# Recognition of a Bacterial TfoX N-Terminal Domain by a Nanobody

The target, a bacterial TfoX N-terminal domain-containing protein: MAYSEDIATHIRQALAHLPDVEEKKMFGGLAFMVNNKMCMTANANRMMCRIDPALHEEALQREGCTTVVMKGREYRGYVYIHADSLKTPADFDYWVSLAVDFNEKIKDA

The starting binder, a 114-residue nanobody: QVQLVESGGGLVQAGGSLRLSCAASGSIAGAIIVGWYRQAPGKQRELVAAINIFGYTEYADSVKGRFTLSRDNAKNTVYLQMNSLKPEDTAVYYCNVIKDSDYWGQGTQVTVSS

In silico complex, binder last:
Amino acid sequence: MAYSEDIATHIRQALAHLPDVEEKKMFGGLAFMVNNKMCMTANANRMMCRIDPALHEEALQREGCTTVVMKGREYRGYVYIHADSLKTPADFDYWVSLAVDFNEKIKDA
Amino acid sequence: QVQLVESGGGLVQAGGSLRLSCAASGSIAGAIIVGWYRQAPGKQRELVAAINIFGYTEYADSVKGRFTLSRDNAKNTVYLQMNSLKPEDTAVYYCNVIKDSDYWGQGTQVTVSS
């Protein structure tokens, strides 16, 4: 199984009110593209969020949040949130709001 | 803005090989995802090979061992080496790069005759 159906369902429901959402299968996850830009992904035991890079260090203070690293390169503004830190709808909503807010900020960029 | 142009498609007999190229007009350095999708007539677009967000290359089960994805950062180009081609590999192949936005090429037709 390449991603958690539970995480995917929560993201899908959270983004249901938005126009222009496309789901895209990727290796290791299901990406939610909003306004043709990566917004969130559901992974096997975590969720990825693309947030305002200015909030990156503040976001890392929350439990279960880590920087996305690809071949030793840190991707500022991209964070993983471990499933164990997504215990309640409110935990989910916090991250969703950050991701959606950033997507709205950059949608025309 | 990044533009992607695929080339290298064509007609080939079963068992043959093709090398697809995807030339990018803008930098693909720092891209989150770089890879290839394909779409056969009447079917949904499917993932073929990609560099995942952990930085290593993965392949669909149907092509593993036969296809090899590579990139040349100096030439800003992504390649898909396709060996031991089968008729079921017949499709339009699309280059895909996710960076600041989701970029797609126009597609290149690959036709494998039996």

The site is built largely from strands and loops. The target offers nonpolar and aromatic side chains, including Met26, Phe27, Met70, Tyr75 and Tyr78, alongside basic Lys24, Lys37 and Arg50. The nanobody initially meets it with all three complementarity-determining regions (CDRs) and part of its framework. Numbering runs sequentially along each chain rather than by an antibody scheme.

All structures and binding changes here are computed by a model, not measured. Each variant carries mutations in the nanobody and is compared with the parent sequence, the best design up to that point.

## 1. Glu58→Ser

Glu58→Ser in CDR2 is predicted to destabilize the complex. The glutamate rests against the target's Phe27, probably through its methylene groups. Serine offers less surface for that purpose, although the variant has no reliable pose in which to check this. The starting sequence remains the parent.

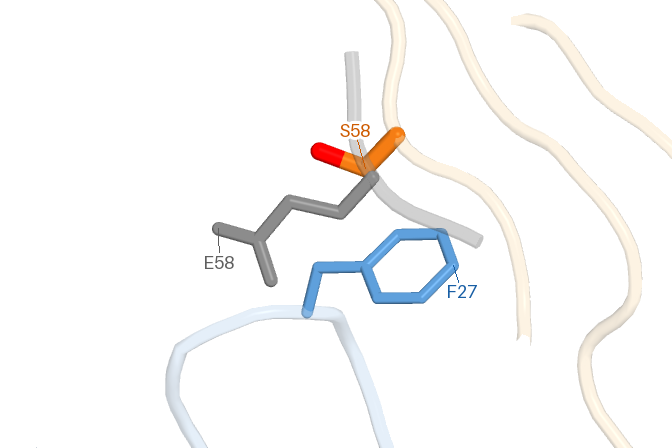
Glu58→Ser beside Phe27, with the old side chain gray, the new one orange and target residues blue. Only one of the repeated predictions is pictured each time, with dashes for its possible hydrogen bonds; some don't hold up in repeat predictions, and the text doesn't count them.

## 2. Ile32→Arg and Ala50→Arg

Together, Ile32→Arg in CDR1 and Ala50→Arg in CDR2 are predicted to destabilize the complex. In the parent, Ile32 lies against the target's Tyr75 and Tyr78, and Ala50 against its Phe27. Long cations may be unwelcome at an already basic site, but the variant cannot be placed with confidence. Neither mutation is kept.

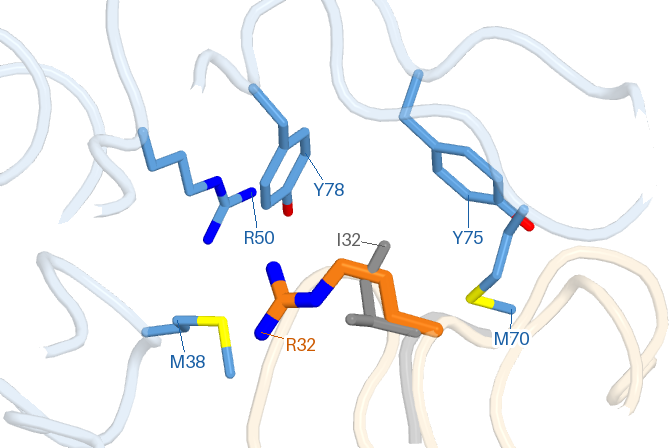
Ile32→Arg, overlaid on the parent's pose, near target Arg50, Tyr75 and Tyr78.

## 3. Ala31→Phe and Ala50→Ile

Pairing Ala31→Phe in CDR1 with Ala50→Ile in CDR2 is also predicted to destabilize the complex. Ala31 only grazes the target's Met70 and Tyr75, while Ala50 already meets Phe27. No dependable pose emerges, and the pair is dropped. Both larger replacements at position 50 could reflect crowding, though neither is tested alone.

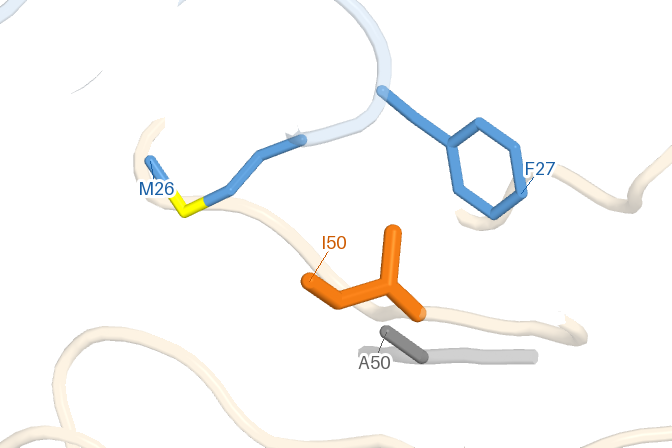
Ala50→Ile beside target Met26 and Phe27.

## 4. Asn52→Leu and Asp102→Ile

The combination of Asn52→Leu in CDR2 and Asp102→Ile in CDR3 is predicted to destabilize the complex. Asn52 is marginal in the parent. Asp102, despite lying near the target's like-charged Glu22, forms a salt bridge with Lys24 and backbone hydrogen bonds with Asn36. Isoleucine cannot supply the charge, a plausible cost, but the variant's binding mode is unresolved. The parent stands.

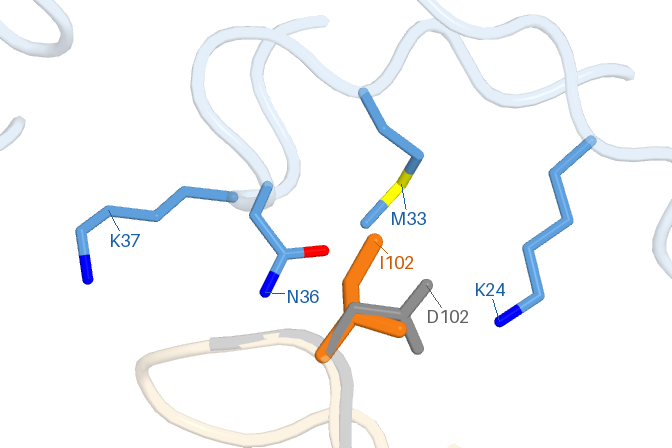
Asp102→Ile, overlaid on the parent's pose, with target Lys24, Met33, Asn36 and Lys37.

## 5. Ile32→Glu and Ile33→Leu

The neighboring CDR1 mutations Ile32→Glu and Ile33→Leu are predicted to stabilize the complex greatly. Position 32 leaves the target's Tyr75 and Tyr78; as glutamate it forms a salt bridge with Arg50, hydrogen-bonds to the Met38 backbone and lies along Lys37. Leu33 keeps the contact with target Met26 and adds Lys24 and Met33.

The pose shifts, bringing the binder's Phe54 onto target Met48 and Tyr78, while framework Tyr37 and Arg45 lose contacts. Charge complementarity and better nonpolar packing may both contribute, and their shares cannot be separated. This variant becomes the parent sequence.

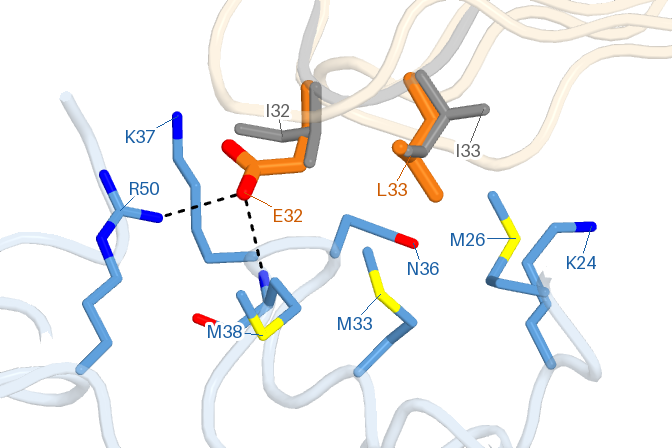
Ile32→Glu and Ile33→Leu, with the old binder overlaid on the new pose, among target Met26, Lys37, Met38 and Arg50.

## 6. Ser101→Gly

On its own, Ser101→Gly in CDR3 is predicted to stabilize the complex. Both residues merely brush the target's Asn36, so the contacts offer no explanation. Glycine may let the loop adopt a more comfortable backbone conformation. The mutation is carried forward.

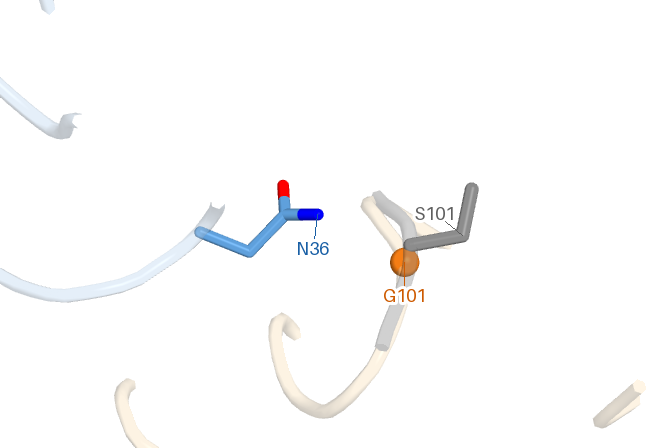
Ser101→Gly next to target Asn36.

## 7. Glu58→Ser

In the current parent, Glu58→Ser is again predicted to destabilize the complex. Serine still reaches the target's Phe27, and the binder's Asn52 joins it there. However, Leu47 loses that ring, and Leu33 and Ile53 lose target Met33 and Met38, respectively. The longer glutamate may help seat the surrounding surface, and it is retained.

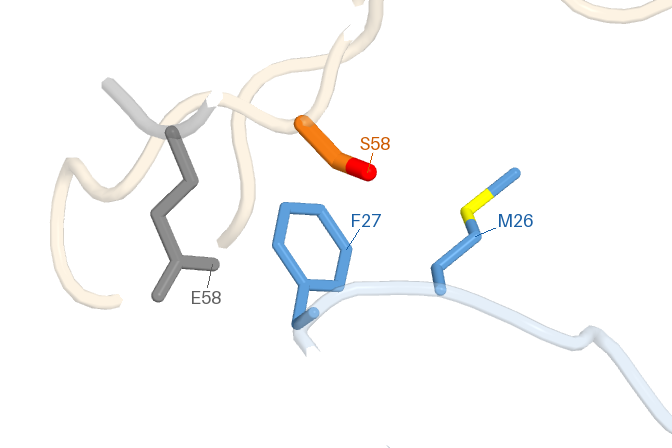
Glu58→Ser with target Met26 and Phe27.

## 8. Ile98→Leu

The conservative CDR3 exchange Ile98→Leu is predicted to destabilize the complex. Leucine keeps the target's Met33 and Asn36 but no longer touches Lys24. CDR2 gains packing around target Met26 and Phe27, while binder Leu33, Leu47 and Ile53 each lose a partner. Because the two side chains are isomers, branching rather than size probably matters. Ile98 stays.

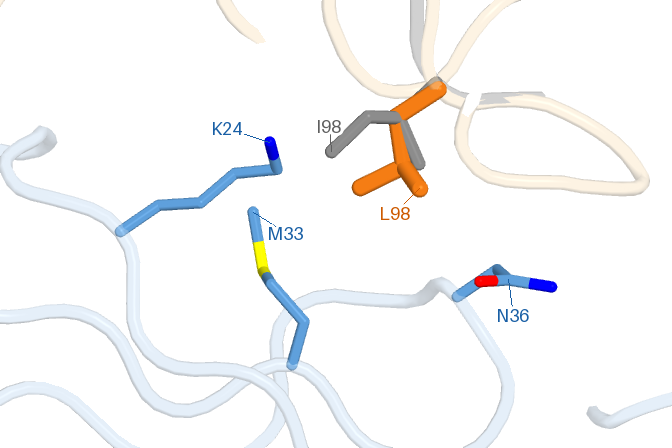
Ile98→Leu against target Lys24, Met33 and Asn36.

## 9. Glu32→Gly and Phe54→Leu

Introducing Glu32→Gly in CDR1 with Phe54→Leu in CDR2 is predicted to destabilize the complex severely. Glycine removes the carboxylate paired with the target's Arg50. Leucine replaces a ring that covers target Met48, Val68, Met70, Tyr75 and Tyr78. Either loss could be costly, and the model finds no convincing arrangement for the variant. Both mutations are discarded.

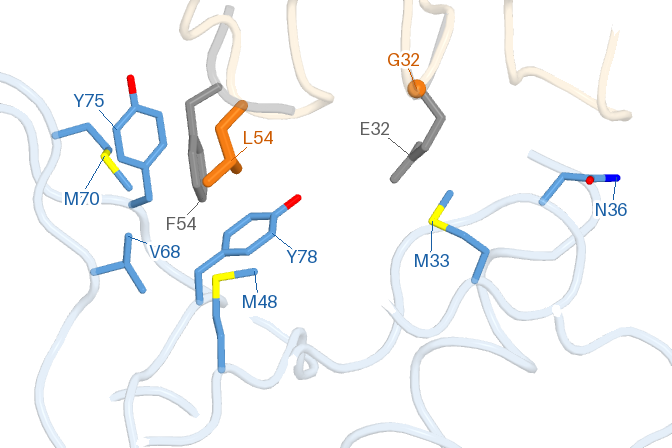
Phe54→Leu and Glu32→Gly, overlaid on the parent's pose, near target Met48, Val68, Met70, Tyr75 and Tyr78.

## 10. Gly55→Gln and Tyr56→Pro

The adjacent CDR2 mutations Gly55→Gln and Tyr56→Pro are predicted to stabilize the complex. Gln55 reaches the target's Phe27, where glycine had no steady partner. Pro56 retains Met70 but gives up the tyrosine's contact with Lys71 and hydrogen bond to Tyr75.

The pose shifts again. Binder Glu32 trades its Arg50 salt bridge for packing against target Met38 and Tyr78 and a hydrogen bond to the latter, and Phe54 now sits between target Met26 and Tyr80. Replacing glycine and adding proline both restrict the backbone, which may favor this arrangement. The pair enters the parent sequence.

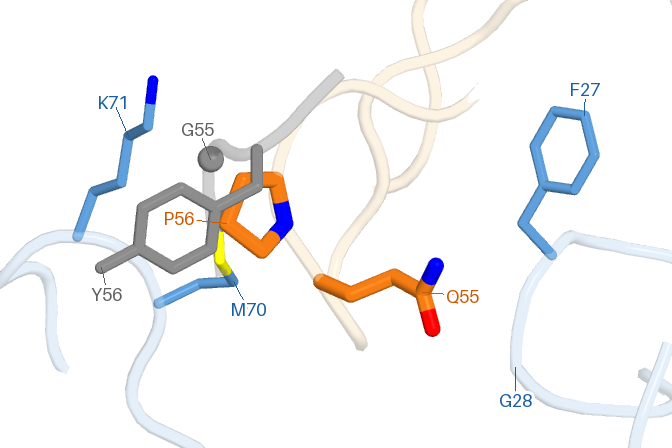
Gly55→Gln and Tyr56→Pro, with the old binder overlaid on the new pose, near target Phe27, Met70 and Lys71.

## 11. Glu32→Leu and Asp102→Asn

Glu32→Leu in CDR1, made with Asp102→Asn in CDR3, is predicted to destabilize the complex. Leu32 packs against the target's Met38, Tyr75 and Tyr78 but cannot hydrogen-bond to the Tyr78 hydroxyl. Asn102 bonds more extensively to Asn36, yet the salt bridge with Lys24 disappears. The new neutral contacts apparently do not compensate for removing two acids from a basic site, and the parent is kept.

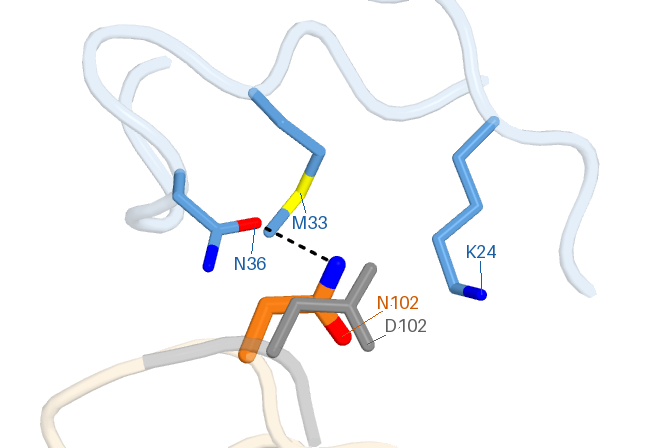
Asp102→Asn with target Lys24, Met33 and Asn36.

## 12. Ile51→Lys and Pro56→Gly

With Ile51→Lys and Pro56→Gly, both in CDR2, the predicted stability of the complex is essentially unchanged. Lys51 keeps the target's Lys71 but loses Met70, and Gly56 only skims those residues. This edge of the interface seems tolerant, which also argues against proline being indispensable, unless the two effects cancel. The parent is not replaced.

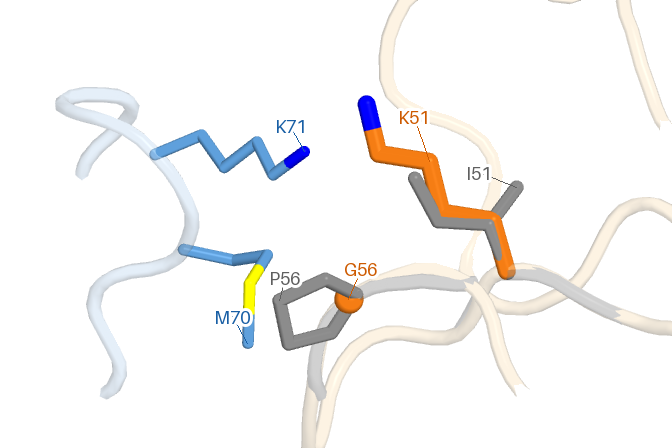
Ile51→Lys and Pro56→Gly beside target Met70 and Lys71.

## 13. Asn52→Tyr and Phe54→Ala

The CDR2 pair Asn52→Tyr and Phe54→Ala is predicted to destabilize the complex strongly. Tyr52 preserves the contact with target Met26 and the hydrogen bond to the Phe27 backbone, and adds packing on Phe27. Ala54, however, touches only Val68 and Tyr80, abandoning Met26, Gly28, Gly29, Thr41 and Asn43. Binder Glu32 regains its salt bridge, but Ala50, Ile53 and Gln55 lose contacts. The missing ring is a likely, though not isolated, cause. Neither mutation is adopted.

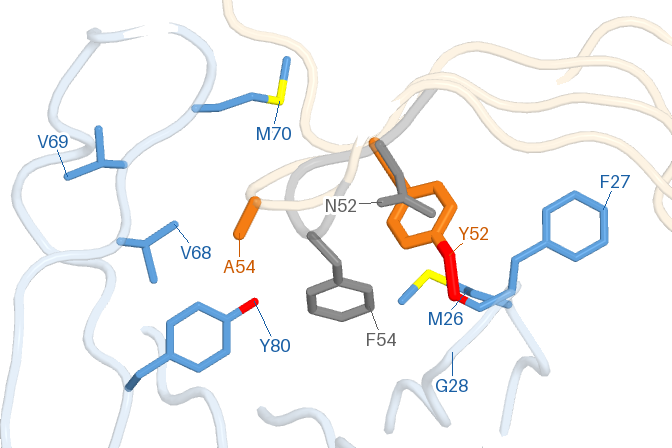
Phe54→Ala and Asn52→Tyr among target Met26, Phe27, Gly28, Val68 and Tyr80.

## 14. Leu33→Ser and Ile53→Glu

A variant carrying Leu33→Ser in CDR1 and Ile53→Glu in CDR2 is predicted to destabilize the complex markedly. In the parent, Leu33 meets the target's Met26, and Ile53 nestles among Met48, Val68, Tyr75 and Tyr78. Serine offers little nonpolar surface, and burying a carboxylate would carry a desolvation penalty. These remain inferences, since the variant's pose is uncertain. It is set aside.

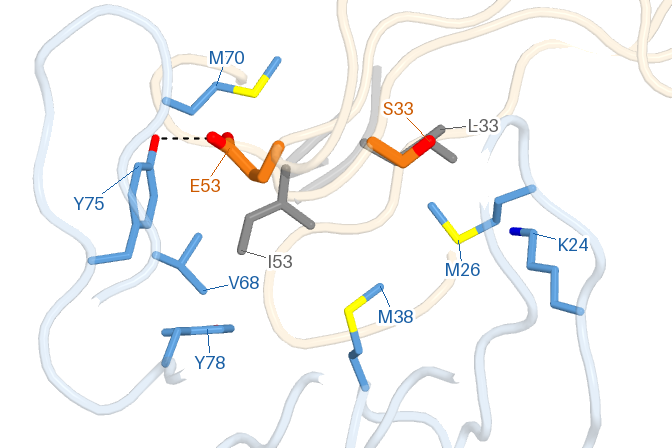
Ile53→Glu and Leu33→Ser with target Met26, Val68, Tyr75 and Tyr78.

## 15. Gly30→Asp and Tyr59→Leu

Gly30→Asp in CDR1 and Tyr59→Leu in CDR2 are jointly predicted to destabilize the complex to a large degree. Asp30 turns a glancing contact with the target's Arg73 into a salt bridge, while position 59 stays at the fringe of Phe27. Binder Asp100 exchanges packing on target Lys37 for a backbone hydrogen bond. These contacts do not account for the loss, which might arise within the nanobody itself. The parent is unchanged.

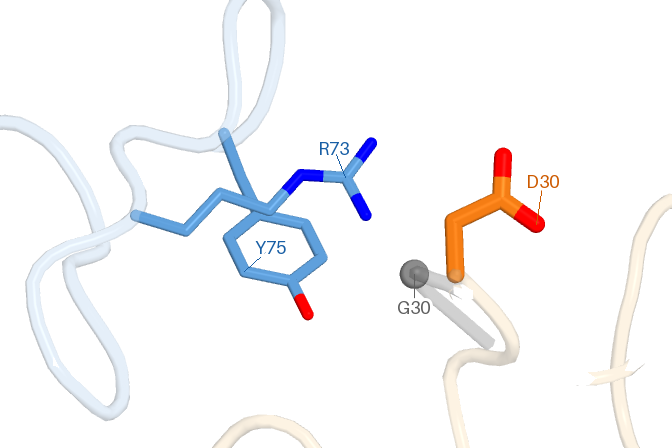
Gly30→Asp near target Arg73 and Tyr75.

## 16. Asn52→Phe and Ile53→Met

Combining Asn52→Phe and Ile53→Met in CDR2 is predicted to destabilize the complex substantially. Phe52 touches the target's Met26 and Met38 but loses the hydrogen bond to the Phe27 backbone. Met53 holds Met48 and Tyr78 while releasing Val68 and Tyr75. Binder Phe54 moves off target Met26, Gly28 and Gly29 toward Val68, Met70 and Tyr75, suggesting that its altered neighbors displace it. The mutations are not retained.

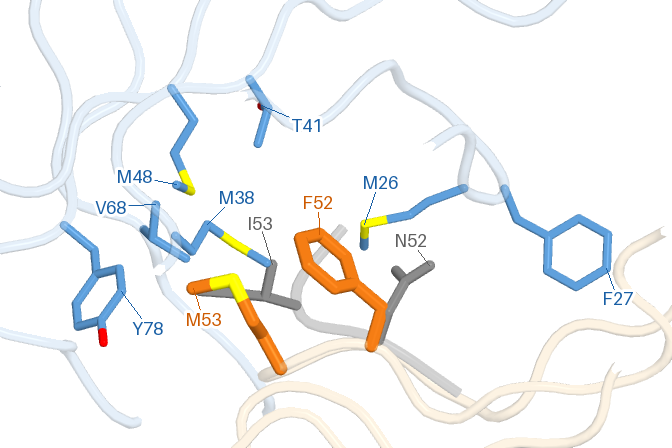
Ile53→Met and Asn52→Phe among target Met26, Phe27, Met38, Met48 and Tyr78.

## What the target asks of a binder

The best design, from variant 10: QVQLVESGGGLVQAGGSLRLSCAASGSIAGAELVGWYRQAPGKQRELVAAINIFQPTEYADSVKGRFTLSRDNAKNTVYLQMNSLKPEDTAVYYCNVIKDGDYWGQGTQVTVSS

It carries Ile32→Glu, Ile33→Leu, Gly55→Gln, Tyr56→Pro and Ser101→Gly. Its interface is modelled with confidence, and its complex is predicted to be far more stable than the starting one.

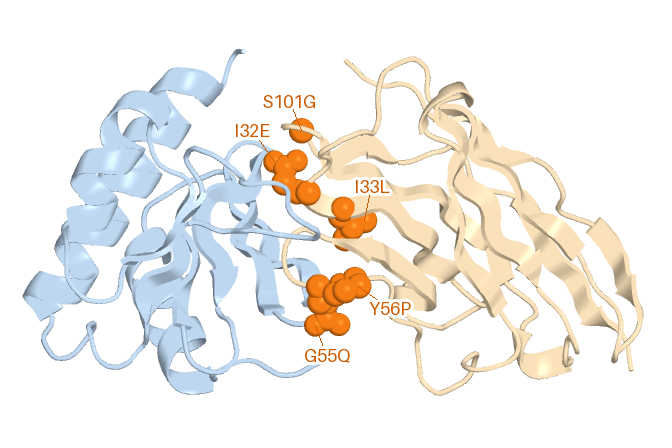
The whole final complex, with the target pale blue, the binder pale orange and side chains that differ from the start as orange spheres.

The predictions favor a nonpolar center, with branched Ile53 against the target's Met48, Val68, Tyr75 and Tyr78, aromatic Phe54 between Met26 and Tyr80, and Leu33 on Met26. Binder Leu47, a small Ala50, Gln55 and the long Glu58 surround target Phe27, whose backbone hydrogen-bonds to the compact Asn52.

Beside this center, they favor acids. Glu32 hydrogen-bonds to target Tyr78, Asp100 pairs with Lys37 and Arg50, and Asp102 pairs with Lys24. CDR3 also fares better with isoleucine than leucine at 98, and with glycine than serine at 101. Positions 51 and 56 appear more permissive.

The predictions disfavor shortening Glu58, shrinking Phe54, making positions 33 and 53 polar, enlarging 50 or 52, and removing the acids at 32 and 102, although most of these judgments rest on paired mutations. An added salt bridge, such as that to target Arg73, does not by itself signal a better design.